Engineer: The target is an archaeal anthranilate synthase: MTLRILLIDNYDSFVYNIAQYLGEMGADVIVERNDSPALDAHFGSVDGYVISPGPGHPRESGRSLDVISNHGFGRPVLGVCLGHQAIGMVHGGTITRAPQVVHGKVSRISHSSDALFDNVPSPFSATRYHSLIVSREGLPESLEVIAQLDTGEVMALKVGGHRTYGVQFHPESVMTSHGRTILSNFLEMCKR

The starting minibinder is: MLSDKEKFEILYKKVQEEQQKVVEEFKELIKKGIYDKKIGEKYKKVEIKFIELFQFLDSILNQ

Computed backbone of the complex, before any changes:
Amino acid sequence: MTLRILLIDNYDSFVYNIAQYLGEMGADVIVERNDSPALDAHFGSVDGYVISPGPGHPRESGRSLDVISNHGFGRPVLGVCLGHQAIGMVHGGTITRAPQVVHGKVSRISHSSDALFDNVPSPFSATRYHSLIVSREGLPESLEVIAQLDTGEVMALKVGGHRTYGVQFHPESVMTSHGRTILSNFLEMCKR
Amino acid sequence: MLSDKEKFEILYKKVQEEQQKVVEEFKELIKKGIYDKKIGEKYKKVEIKFIELFQFLDSILNQ
């Protein structure tokens, strides 16, 4: 049975890399902009949601916020970069400026062996493109940190009680080691 | 003579134009459920160009 994945495009230059990887893994990928009227036909009727990177502040991510607020309508959600920040924000995290703006920096990321990181070494290398972060200070109990930099900066979150995940790094990047594995782990969640 | 920032802007626009062509080709294939490996390689090449451009930008800002 073919998984149907709604990939919400937050006007991201590289959203189709995500679509390509998911499609190569056998998913039927539906790509819609965050303000598309076509989104209503897909909400509640797909096997999983991916929320793309994008520019600006997550408060301006349009209908991505509806998916997050409704906990993926009971299906898994993966937010990438801006999508991660939107997940953090909706669930009570604080969005702040990163200590340094990064443009394609490869960093070593340690993780907690969550199911999202199954068969991914800790640490692993990943590409970052961001000026904003979800602050570690004051994180609600519902937001579990599942990956971070050695400086403690949050690189992935899980929402308690839900299959909703955010990653600050870019698993779709050519320079992210094991990015395909992470996306495959997300698709495995969507089978259930 | 072009400044480093002017060089960055010209190159950035050129890479954006290349990306747009790849995106338009890819959108048509994905709508049909076709995941062409060659177009995926074009995306990877475009990303590498952006990474190199942002490394250049970082060198300008750290002077």

Analyst: All structures and binding outcomes here are computed predictions, and none has been measured.

Engineer: What do E47I and F50K do to the binder?

Analyst: They are predicted to destabilize the complex severely. Binder E47 hydrogen-bonds to target Y129, S173 and the V174 backbone, while F50 only grazes target F14. The mutant has no reliable placement. Isoleucine cannot make those bonds, a plausible cause, though the lysine may contribute.

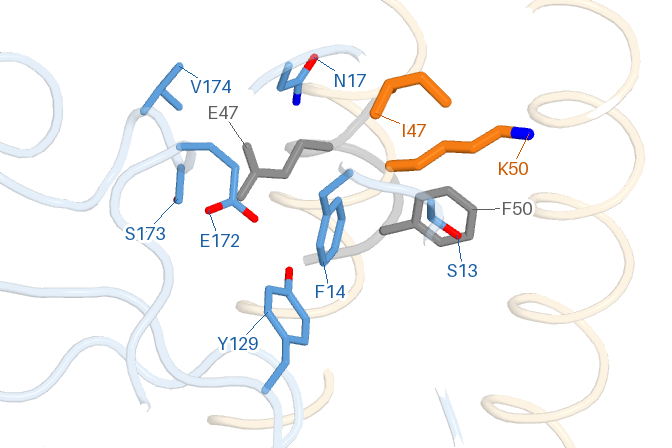
E47I and F50K, old side chains in gray and new in orange, with target F14, Y129, S173 and V174 in blue. Dashes in these pictures mark polar contacts in a single prediction; a bond that most other predictions lack is treated as absent in the text.

Engineer: Back on the starting sequence, what about V23L, Y43I and K44I?

Analyst: That step is predicted to be very harmful. Originally V23 rests on target Y16, Y43 on target N17, and K44 on target Y21 and V174. No trustworthy arrangement emerges afterward, and the three effects cannot be separated.

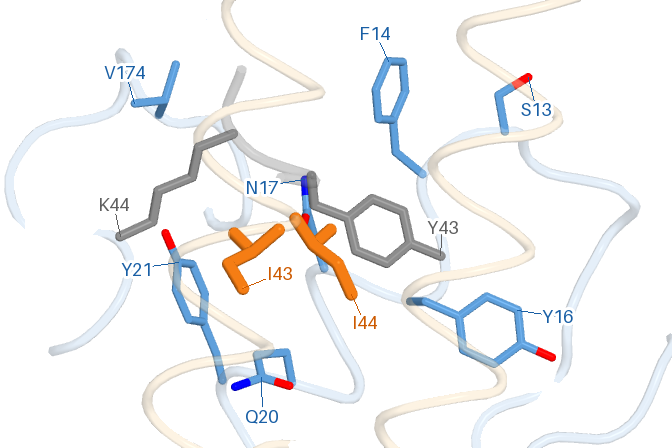
Y43I and K44I laid onto the earlier pose, near target N17, Y21 and V174.

Engineer: And Y35F with E47D?

Analyst: Strong destabilization is predicted, with no dependable binding mode. Binder Y35 hydrogen-bonds to the target's V29 backbone, and phenylalanine lacks its hydroxyl. Aspartate keeps E47's charge but is one carbon shorter, so it may miss the same partners.

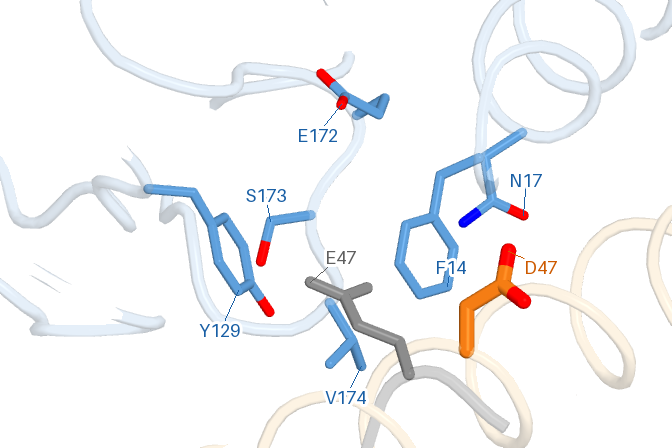
E47D laid onto the earlier pose, near target Y129, S173 and V174.

Engineer: Suppose E47D comes with Y35M instead?

Analyst: This too is predicted to be very harmful, and the binder's position is again uncertain. Methionine offers neither tyrosine's ring nor its hydroxyl. E47D is the shared suspect, but both steps also remove Y35.

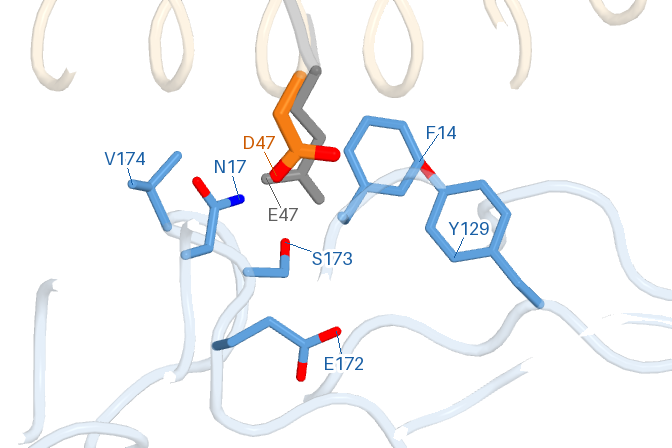
E47D beside target F14, Y129 and S173.

Engineer: How do I30F, F50Y and I51V fare?

Analyst: They are predicted to be harmless but no real help, so the parent sequence stays. Position 30 moves from target Y16 to V29 and V31. Y50 sits against target F14, which F50 only brushed, and V51 leans on target M175, where I51 made faint contact.

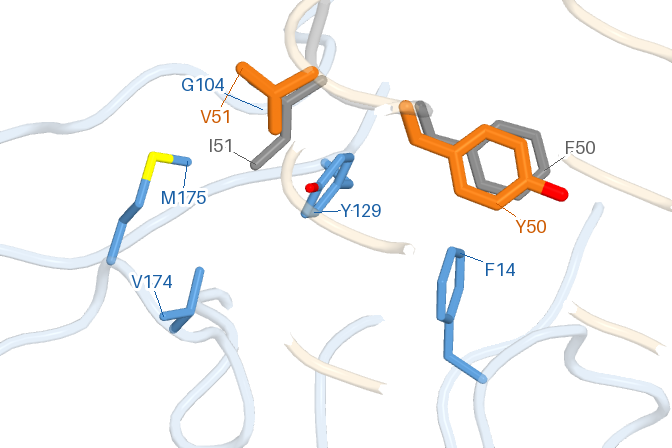
I51V and F50Y with target F14, Y129 and M175.

Engineer: What about just I30F and F50Y?

Analyst: This pair is predicted to stabilize the complex, giving a new parent sequence. F30 again reaches target V29 and V31, and Y50 meets target F14, so the larger side chains may cover nonpolar surface better. Only I51V separates this step from the previous one, which favors isoleucine at 51, although the contacts don't show why.

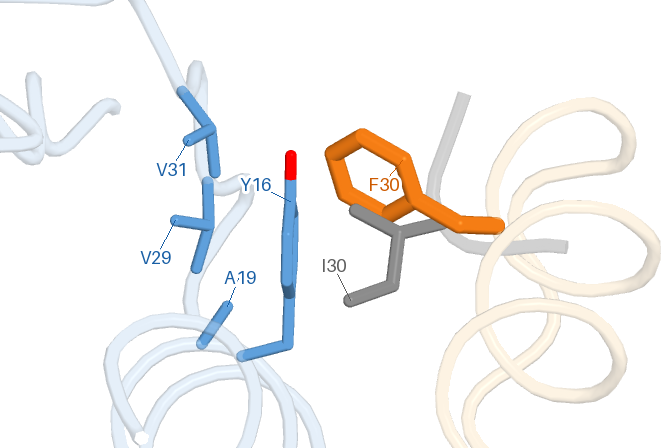
I30F with target Y16, A19, V29 and V31.

Engineer: From there, what happens with F26M and K37M?

Analyst: They are predicted to be harmful. Binder F26 lies across target Y16, A19 and Q20, and methionine drops the A19 contact. Position 37 touches target E24 either way, but loses its positive charge beside that acid. Either loss could matter.

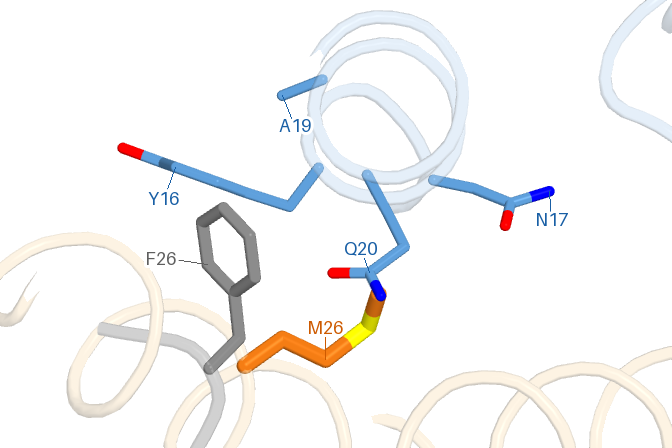
F26M with target Y16, A19 and Q20.

Engineer: And Y43S with F54L?

Analyst: A large stabilization is predicted, and both mutations carry forward. Bulky Y43 pressed against target Y16, N17 and Q20, whereas serine hydrogen-bonds to N17. L54 keeps phenylalanine's contacts with target H103 and Y129. Elsewhere, binder F30 gains target Y16 and A19, and the Y35 backbone bonds to target Q20. A smaller residue at 43 may let the binder seat better, but neither mutation appears alone.

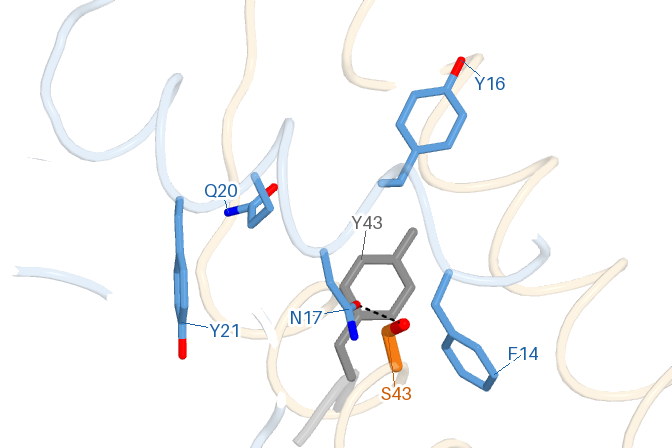
Y43S with target Y16, N17 and Q20.

Engineer: What do S43P and D58Y do?

Analyst: They are predicted to destabilize the complex greatly. In the parent sequence, S43 hydrogen-bonds to target N17 and D58 to target H103; the mutant has no credible docked structure. Proline removes the hydroxyl and may distort the second helix, while tyrosine may fit poorly beside H103.

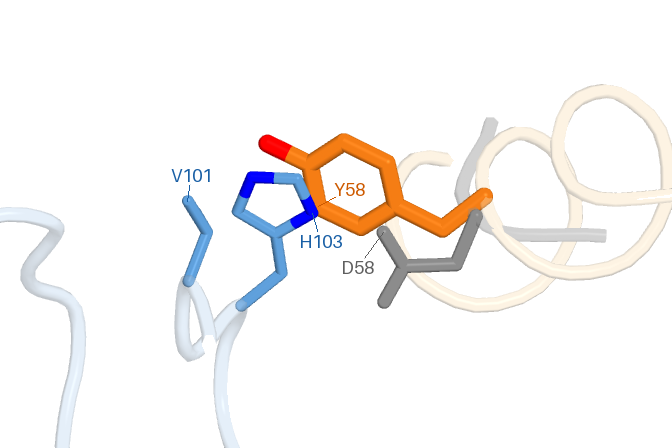
D58Y laid onto the earlier pose, near target V101 and H103.

Engineer: How about V23L and Y50W?

Analyst: The prediction is that they are very harmful. Leucine keeps valine's contact with target Y16. Y50 touches both target F14 and Y129, but tryptophan retains only F14, and binder K44 loses its hydrogen bond to target Y21. Extra bulk at either site may disturb the fit.

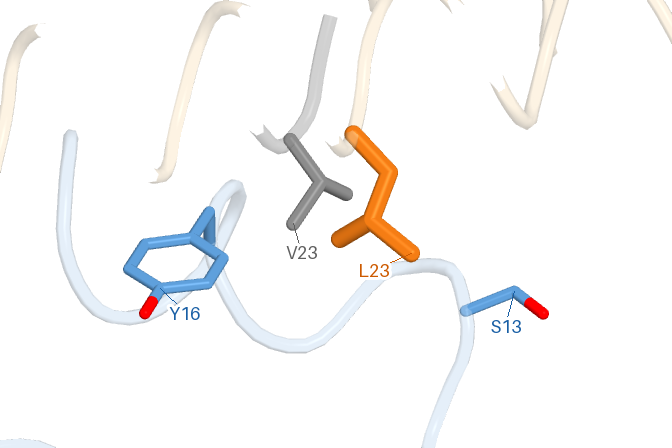
V23L with target S13 and Y16.

Engineer: What comes of Q19V and K27R?

Analyst: The complex is predicted to be much less stable. Binder Q19 hydrogen-bonds to the target's S13 backbone and touches target S13 and F14; valine merely touches S13. Arginine, like lysine, lies on target Y16 near the similarly charged R33. Binder E24 gains a salt bridge to target R33, apparently too little compensation.

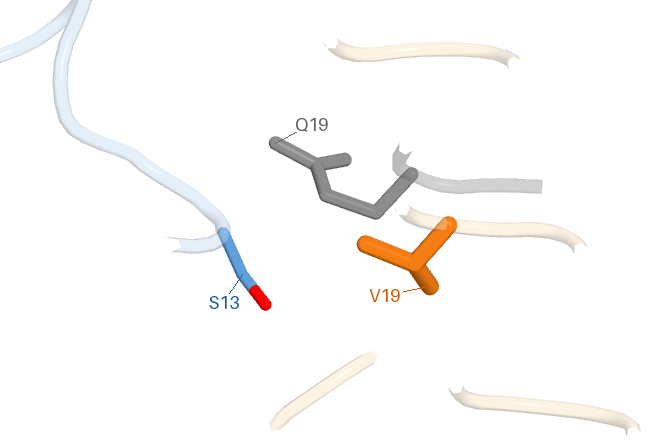
Q19V beside target S13, with the old binder laid onto the new pose.

Engineer: And S43I, K44Y and I51H together?

Analyst: They are predicted to be strongly destabilizing. Isoleucine loses serine's bond to target N17 and finds no lasting partner. Position 44 leaves target Y21 and V174 for F14, N17, E172 and S173, while 51 stays on target Y129. The whole binder shifts, perhaps to accommodate the added bulk.

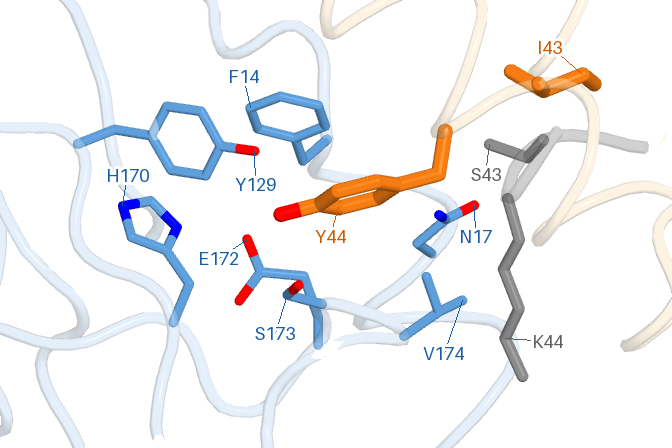
K44Y and S43I with target F14, N17, E172 and S173.

Engineer: What about K44R, E47F and I48F?

Analyst: That combination is predicted to be very harmful. All three original residues touch target V174, and the mutant cannot be placed with confidence. Phenylalanine cannot replace E47's hydrogen bonds, and three larger side chains may crowd this patch.

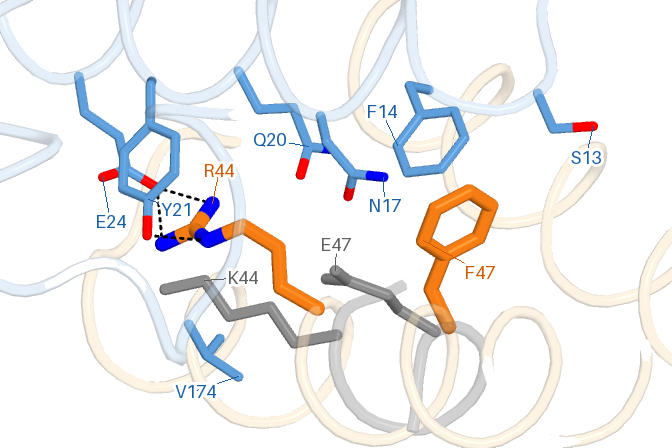
E47F and K44R with target F14, Y21 and V174.

Engineer: How does Q19Y with V46I fare?

Analyst: It is predicted to destabilize the complex severely. On the binder's first helix, Y19 preserves glutamine's contacts with target S13 and F14, including the backbone hydrogen bond. On the second, I46 loses valine's hold on target F14. Binder Y35 and K44 lose hydrogen bonds to target Q20 and Y21, respectively. Either larger residue may unsettle the fit.

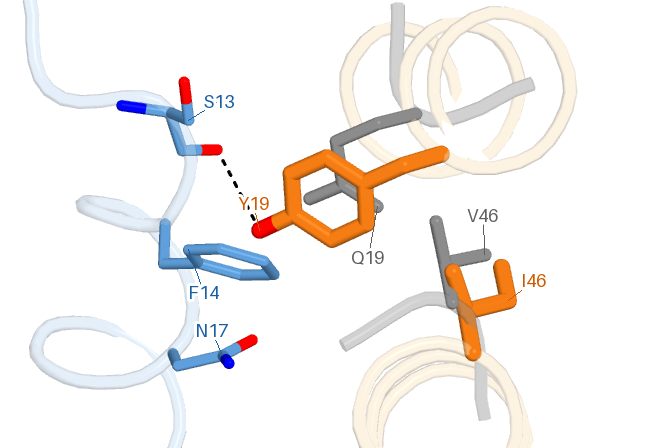
Q19Y and V46I with target S13, F14 and N17.

Engineer: What about L11E, E47H and I48K?

Analyst: These are predicted to be helpful, and they join the parent sequence. H47 keeps the hydrogen bond to target Y129 and nestles against F14, E172 and S173, though glutamate's bonds to S173 and V174 disappear. K48 extends isoleucine's contact with target V174 to M175, and binder I51 and Q55 gain contacts with target G104. Position 11 has no consistent target contact before or after. The credit cannot be divided, but bonding to Y129 may matter more at 47 than negative charge.

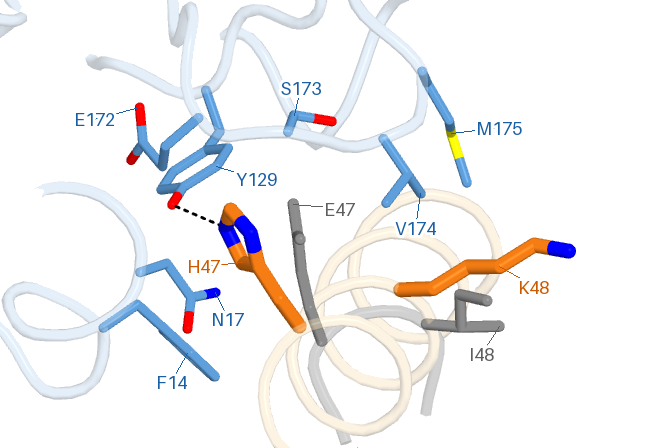
E47H and I48K with target F14, Y129, V174 and M175.

Engineer: And F26Y with K48M?

Analyst: They are predicted to destabilize the complex. Position 26 still touches target Y16 and Q20, and 48 still touches target V174 and M175. Binder I51 loses target Y129, but otherwise the contacts explain little.

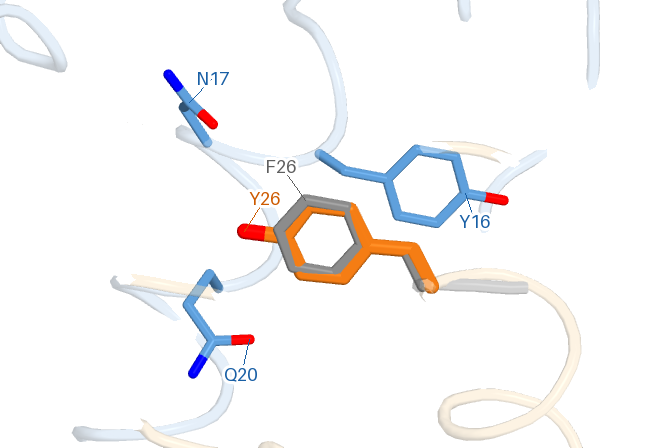
F26Y with target Y16, N17 and Q20.

Engineer: Which design is best overall?

Analyst: The one carrying L11E, I30F, Y43S, E47H, I48K, F50Y and F54L. It is predicted to form a far more stable complex than the start, with a confidently modelled interface. Its sequence is: MLSDKEKFEIEYKKVQEEQQKVVEEFKELFKKGIYDKKIGEKSKKVHKKYIELLQFLDSILNQ

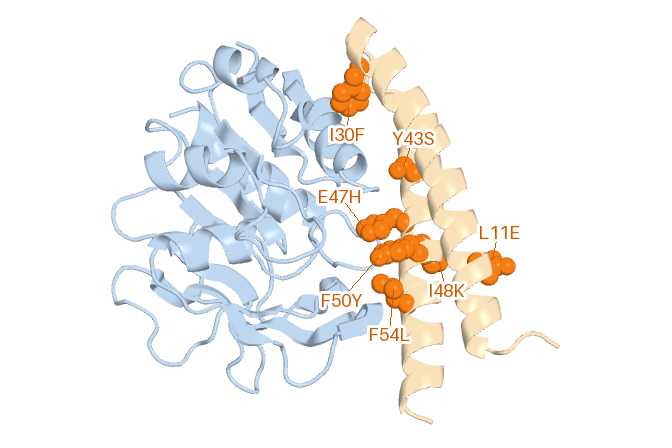
The final complex, with the target pale blue, the binder pale orange and side chains that differ from the start as orange spheres.

Engineer: What does this target want from a binder?

Analyst: The predictions favor nonpolar packing around target Y16 from binder V23, F26 and F30, and around target F14 and Y129 from V46, Y50, I51 and L54. Lysines at 44 and 48 lie against target V174. Among these sit hydrogen bonds: Q19 to the target's S13 backbone, Y35 to its A27 and V29 backbone, a small serine at 43 to its N17, and histidine or glutamate at 47 to its Y129.

They disfavor designs with a nonpolar or shorter residue at 47, proline or isoleucine at 43, a replacement for Q19 or Y35, or extra bulk at 23, 44 or 46. Those mutations all come in combinations, so each warning is an inference.